# Binding a strand of a DUF3846 domain-containing protein

The target, a DUF3846 domain-containing protein from a Saprospiraceae bacterium: MKIRINGNSLRIRLSQTEIKTLVHQGEISSVCQFINDRLVYTLKQGDYPQLTADFIQGVITVYIPQSHVQHWDKNETIGFDGKDTSGLYILVEKDFQCLKPRQHEDESDLYTNPQSTVSSHD

The starting minibinder, 91 residues long: MILSEKEAKKAVKRMVKNSPILKKYKVKKIEATKLKDGVFKVKLTNKNGKEDEYYLLYSEDPDFIPPPEYISPEGQFFLINGIRFYLTKIQ

Structure prediction before any mutation:
Amino acid sequence: MKIRINGNSLRIRLSQTEIKTLVHQGEISSVCQFINDRLVYTLKQGDYPQLTADFIQGVITVYIPQSHVQHWDKNETIGFDGKDTSGLYILVEKDFQCLKPRQHEDESDLYTNPQSTVSSHD
Amino acid sequence: MILSEKEAKKAVKRMVKNSPILKKYKVKKIEATKLKDGVFKVKLTNKNGKEDEYYLLYSEDPDFIPPPEYISPEGQFFLINGIRFYLTKIQ
Repeated sequence: MKIRINGNSLRIRLSQTEIKTLVHQGEISSVCQFINDRLVYTLKQGDYPQLTADFIQGVITVYIPQSHVQHWDKNETIGFDGKDTSGLYILVEKDFQCLKPRQHEDESDLYTNPQSTVSSHD
Repeated sequence: MILSEKEAKKAVKRMVKNSPILKKYKVKKIEATKLKDGVFKVKLTNKNGKEDEYYLLYSEDPDFIPPPEYISPEGQFFLINGIRFYLTKIQ
């Protein structure tokens, strides 16, 4: 699970397996091990009205509404964002590297406008 | 890159077909009006005649995030033909 912090902005990217874990088990965690301590970052679904995050005792927890996560492993929505009351921008999204089934096939799924490929004309 | 209103409408049509959130709306009609380069106003009309308006933003930049004036509590991102779209409801 990838985490990016850029000022007051938090971006989390999940692989296909990590998204399935979140959808079916309700949470997914990763650990960054430092010499003296560890940083844990967790995505947790539940009955939350919106995206929020906290940081308590070395654990970053991002709370994501279960309505966002329901069937997310199988749909075309790639991500969700919001700004919490602290002004923290939160972005949670699919990692494209893990959502592509074969890496040497750069022509992937959906094309629109006149530059579309053969995958779908309409 | 610059999308036409027709291309924006086609992208929204796919979003409506494939997003569980948008499927619940039961969309009957989609209208797209270009506000400026990279920004469309989208009107969705449901089967009961209810109309709601959205901003649609797009970028080829995979790191694109919307400017603050477009961020709502619940924005949705889509990837369609290598283009990153952001759809958010106007209040």

The site centres on the target strand from Ile78 to Lys83. The binder's fourth strand pairs with it through backbone hydrogen bonds from Gly75 and Phe77. Nearby, target Tyr89, Leu91 and Phe96 offer hydrophobic surface, while target Arg11 and Glu93 offer charge. All structures and binding effects described here are computed, and none is measured.

## The pairing strand and the first helix

What happens with aspartate in place of the binder's Glu74 and tyrosine in place of Phe77? Predicted affinity is far lower, with no reliable bound pose. Glu74 only grazes the target, but Phe77 rests against target Ile78, Gly79, Asp81 and Leu91. Burying a hydroxyl there may be costly, although neither substitution is tested alone.

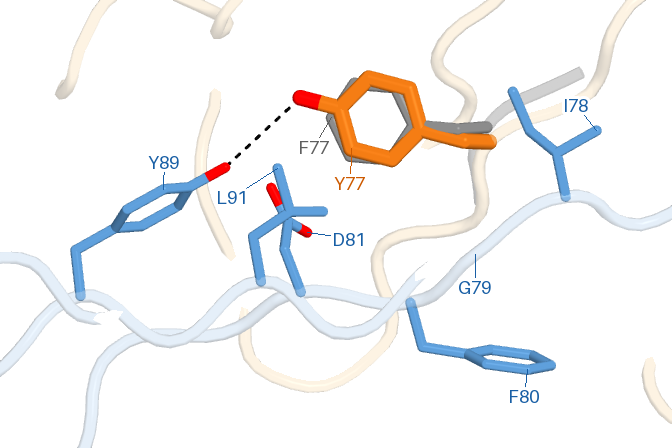
Tyrosine (orange) in place of Phe77 (gray), with target residues including Ile78, Asp81 and Leu91 in blue. The close-ups each come from a single predicted structure, whose polar contacts are dashed; the description keeps to bonds found in a majority of the models.

How about leucine in place of Asn18 and valine in place of Ile83? The pair is predicted to be tolerated, without gain, so the start remains the running best. In the first helix, Leu18 still touches target Glu76 but loses the hydrogen bond, suggesting that bond is dispensable. Position 83 makes no lasting contact.

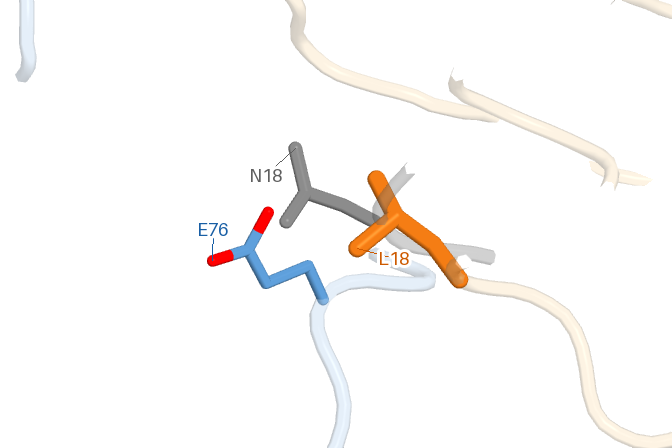
Leucine in place of Asn18, beside target Glu76.

What follows from serine in place of Asn18 and aspartate in place of Gln76? The design is far inferior by the score and cannot be placed confidently. Originally, Asn18 bonds to target Glu76 and Gln76 lies against target Phe80. Aspartate is short, charged and a poor strand former, making it the likelier suspect.

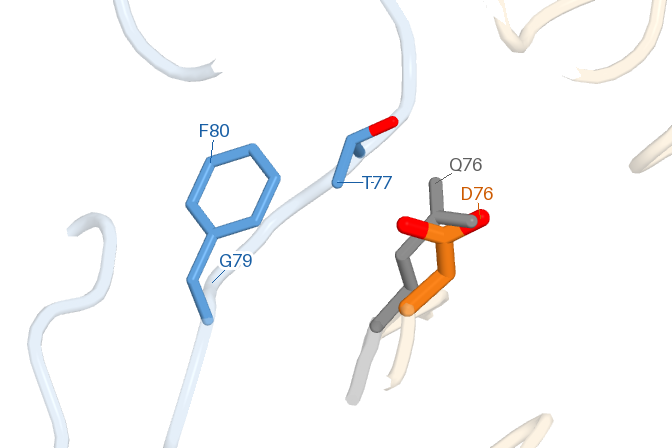
Aspartate in place of Gln76, laid onto the earlier pose near target Thr77, Gly79 and Phe80.

What if methionine stands in place of both Leu3 and Phe77? Predicted affinity is about the same, and neither is kept. Position 3 has no steady contact. Met77 retains the strand pairing and hydrophobic contacts but leaves target Asp81. Binder Leu79 gains a backbone bond to target Glu76, perhaps offsetting the lost salt bridge between binder Arg84 and target Glu93.

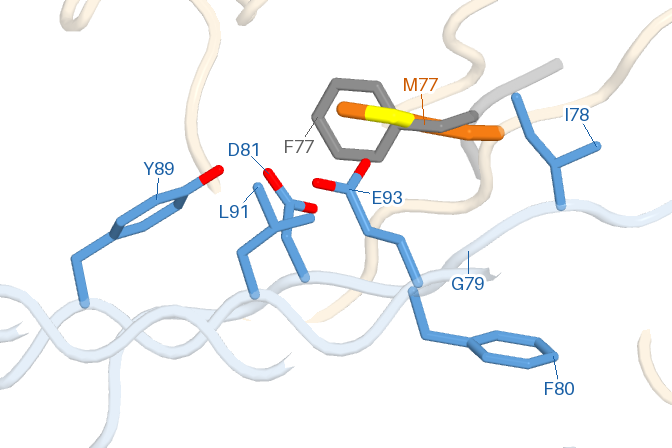
Methionine in place of Phe77, with target residues including Ile78, Gly79 and Leu91.

## The surrounding loops

How does the binder fare with leucine in place of Ile65, proline in place of Ser72 and serine in place of Ile80? Predicted affinity is lower. Ile65 leans on target Tyr89, which Leu65 merely brushes. Position 72 stays marginal and position 80 stays off the interface, so looser packing is one possible cause.

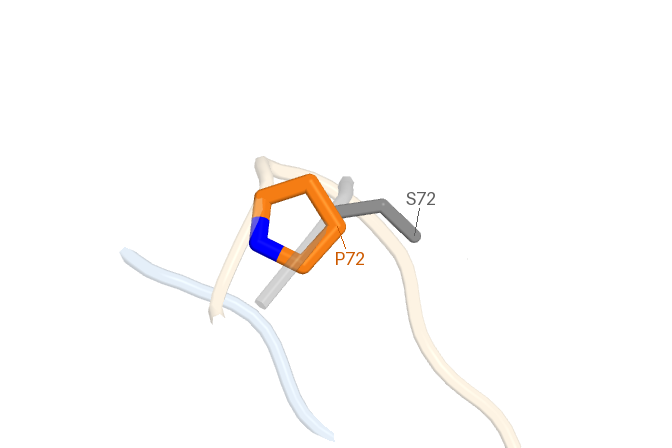
Proline in place of Ser72, with no target residue close enough to draw.

What about leucine in place of Pro66 and phenylalanine in place of Asn81? Together they are predicted to be severely damaging, leaving no dependable pose. Pro66 only skims target Asp81 and Tyr89, and binder Asn81 has no stable partner, so contacts explain little. Proline's rigidity may help shape its loop.

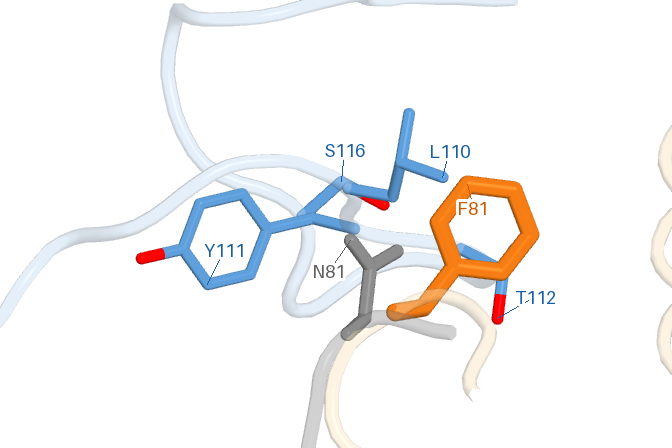
Phenylalanine in place of Asn81, laid onto the earlier pose near target Leu110, Tyr111, Thr112 and Ser116.

What if phenylalanine in place of Asn81 comes with glutamate in place of Ile65? This pair is predicted to be tolerated, though it is not carried forward. Position 65 shifts from target Tyr89 to Leu91, and Phe81 finds no lasting contact. That points toward the loss of Pro66 as the previous trial's problem.

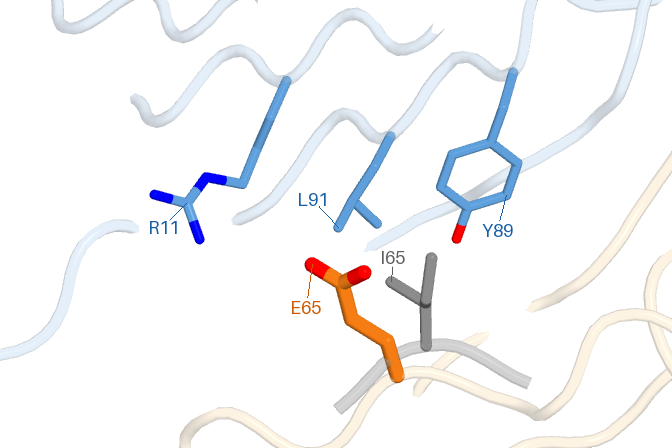
Glutamate in place of Ile65, near target Arg11, Tyr89 and Leu91.

What comes of aspartate in place of Glu5, leucine in place of Val12 and asparagine in place of Ser19? The design is roughly level by the score, and the start stays. The two helix positions remain off the interface. Asn19 and Gln76 gain hydrogen bonds to target Thr77, but Gly75 loses its backbone bond to target Asp81, possibly an even trade.

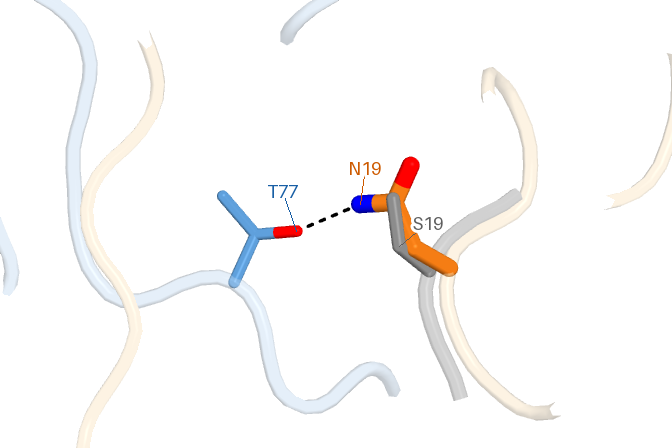
Asparagine in place of Ser19, beside target Thr77.

## Strand side chains and their neighbours

What do threonine in place of Ser72, methionine in place of Phe78 and isoleucine in place of Tyr86 do? Predicted affinity is higher, and this becomes the running best. Thr72 forms a backbone bond with target Lys83, which binder Ile71 now also touches. Met78 reaches target Glu76 as well as Thr77, while the fifth strand loses Tyr86's hydrogen bond to target Asp81. Longer backbone pairing may explain the gain, but no substitution is isolated.

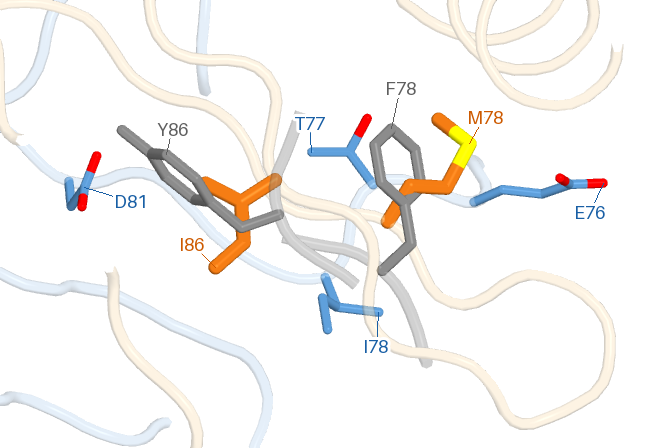
Methionine in place of Phe78 and isoleucine in place of Tyr86, with target Glu76, Thr77, Ile78 and Asp81.

How about serine in place of Gly75 and methionine in place of Phe77? Predicted affinity is much lower, and the pose becomes uncertain. Both original residues hydrogen-bond to the target strand. Since Met77 is tolerated earlier, suspicion falls on Ser75, whose side chain may crowd the pairing with target Asp81.

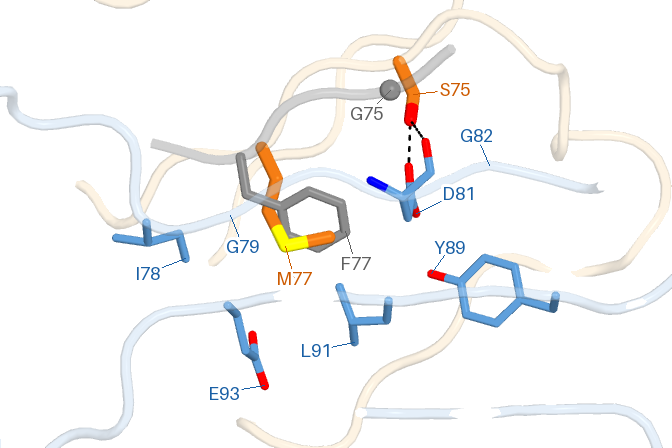
Serine in place of Gly75 and methionine in place of Phe77, with target residues including Gly79, Asp81 and Leu91.

And leucine in place of Ile21, with phenylalanine back in place of Met78? The result is superior by the score and is carried forward. In the second helix, Leu21 keeps target Ser67 and His68 but leaves Phe80. Phe78 touches only target Thr77, and Thr72's backbone bond disappears. These losses do not explain the improvement.

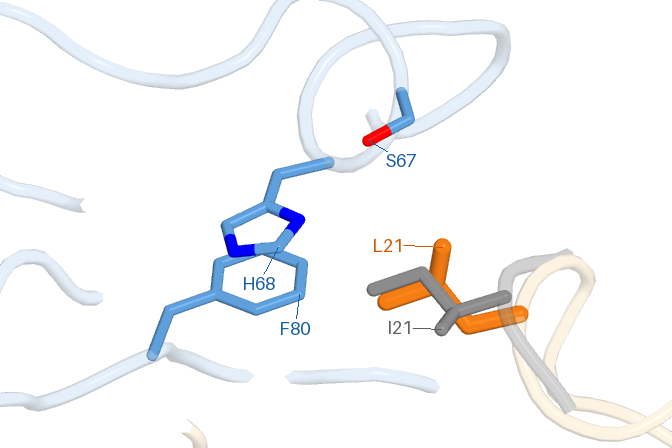
Leucine in place of Ile21, near target Ser67, His68 and Phe80.

What happens with threonine in place of Pro73 and valine in place of Phe77? The pair is predicted to be advantageous and joins the running best. Thr73 settles against target Gln50, and Thr72 regains its bond to target Lys83. Val77 keeps the pairing with target Ile78 and Gly79 while giving up Phe80, Asp81 and Leu91. Both new residues are beta-branched and favor extended backbones, which may outweigh the lost bulk.

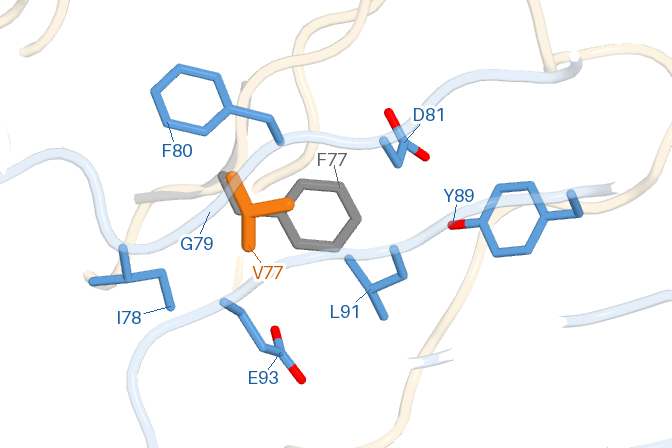
Valine in place of Phe77, with target residues including Ile78, Gly79 and Leu91.

What of asparagine in place of Gly75 and threonine in place of Val77? The design is far inferior by the score, with no trustworthy pose. Both positions supply backbone bonds in the running best. Asparagine may not fit where glycine does, and threonine would bring a hydroxyl toward hydrophobic target Ile78. Either could be responsible.

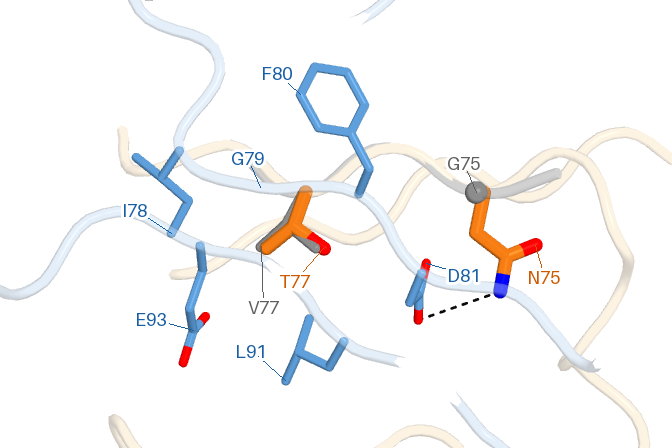
Asparagine in place of Gly75 and threonine in place of Val77, with target residues including Ile78, Gly79 and Asp81.

## The approach loop and the strand's flanks

How do serine in place of Thr72, proline in place of Thr73 and asparagine in place of Glu74 fare? Predicted affinity is far lower. Yet the contacts with target Lys83 and Gln50 persist, and Asn74 adds a hydrogen bond to the backbone of target Pro49. The contacts leave this drop unexplained.

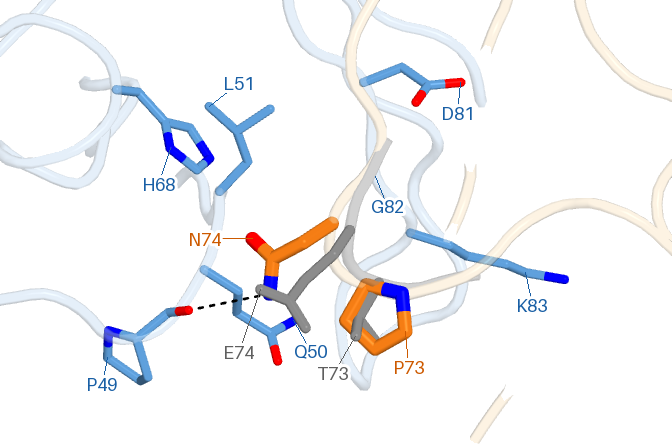
Proline in place of Thr73 and asparagine in place of Glu74, with target residues including Pro49, Gln50 and Lys83.

What about proline in place of Thr72 and tyrosine in place of Ile86? They are predicted to be strongly damaging together. The backbone bond to target Lys83 survives, Tyr86 meets target Asp81, and binder Asp63 gains a salt bridge to target Arg4. None of that accounts for the loss, though proline might strain the loop.

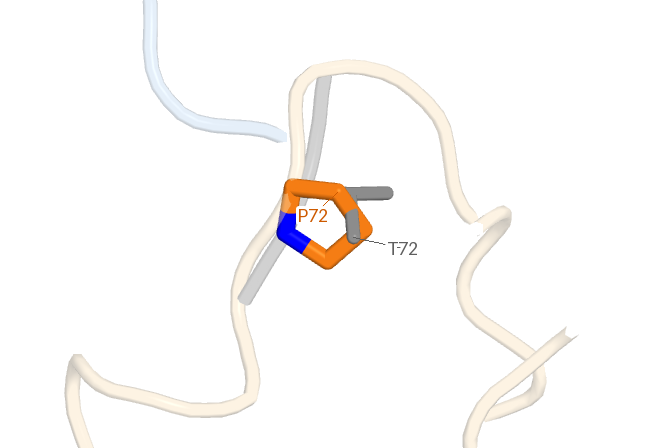
Proline in place of Thr72, with no target residue near enough to draw.

What follows from serine in place of Ile71 and lysine in place of Leu79? Predicted affinity is lower. Ile71 lies against target Lys83 and Tyr89, and Leu79 against target Ile78, Phe96 and Pro114. Their polar replacements make only glancing contact, suggesting that at least one of these patches needs a hydrophobic partner.

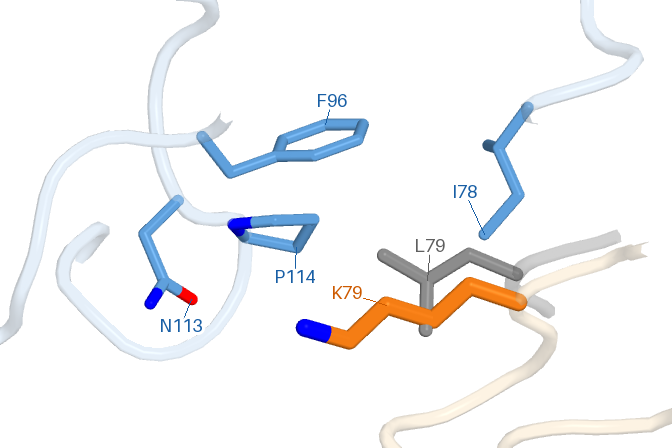
Lysine in place of Leu79, near target Ile78, Phe96, Asn113 and Pro114.

And tyrosine in place of Asp63, with valine in place of Gln76? The variant is inferior by the score. Asp63 forms salt bridges with target Arg11 and Arg13, whereas Tyr63 simply rests on Arg13. Val76 still meets target Phe80, so the lost charge pairing is the more plausible cause.

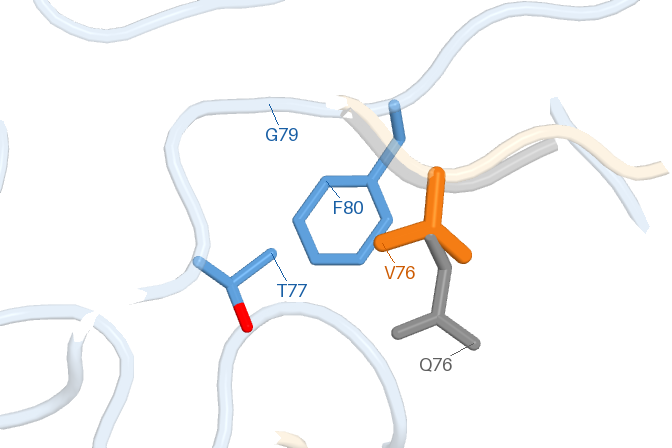
Valine in place of Gln76, near target Thr77, Gly79 and Phe80.

## The whole interface

The best design overall comes from the twelfth trial: MILSEKEAKKAVKRMVKNSPLLKKYKVKKIEATKLKDGVFKVKLTNKNGKEDEYYLLYSEDPDFIPPPEYITTEGQVFLINGIRFILTKIQ

It differs from the start by Leu21, Thr72, Thr73, Val77 and Ile86. Its predicted affinity is far higher, and its interface is modelled with confidence.

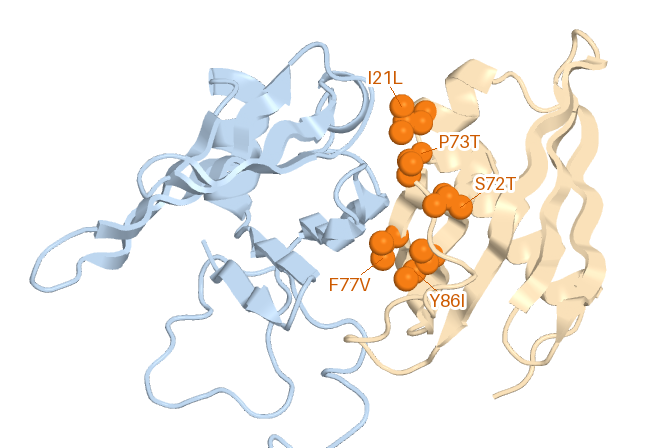
The final complex, with the target pale blue, the binder pale orange and side chains that differ from the start as orange spheres.

What does this target want from a binder? The predictions favor backbone pairing through binder positions 72, 75 and 77, with glycine at 75 and a nonpolar side chain at 77, which need not be large. The best combination leads into that strand with threonines at 72 and 73. Around it, the predictions favor hydrophobic Ile71 and Leu79, Leu21 against the target helix, and acidic Asp63 facing the target's arginines.

They disfavor a side chain at 75, a hydroxyl at 77, aspartate at 76, proline at 72, and replacing Pro66 or shortening Glu74, though each warning rests on substitutions made in combination.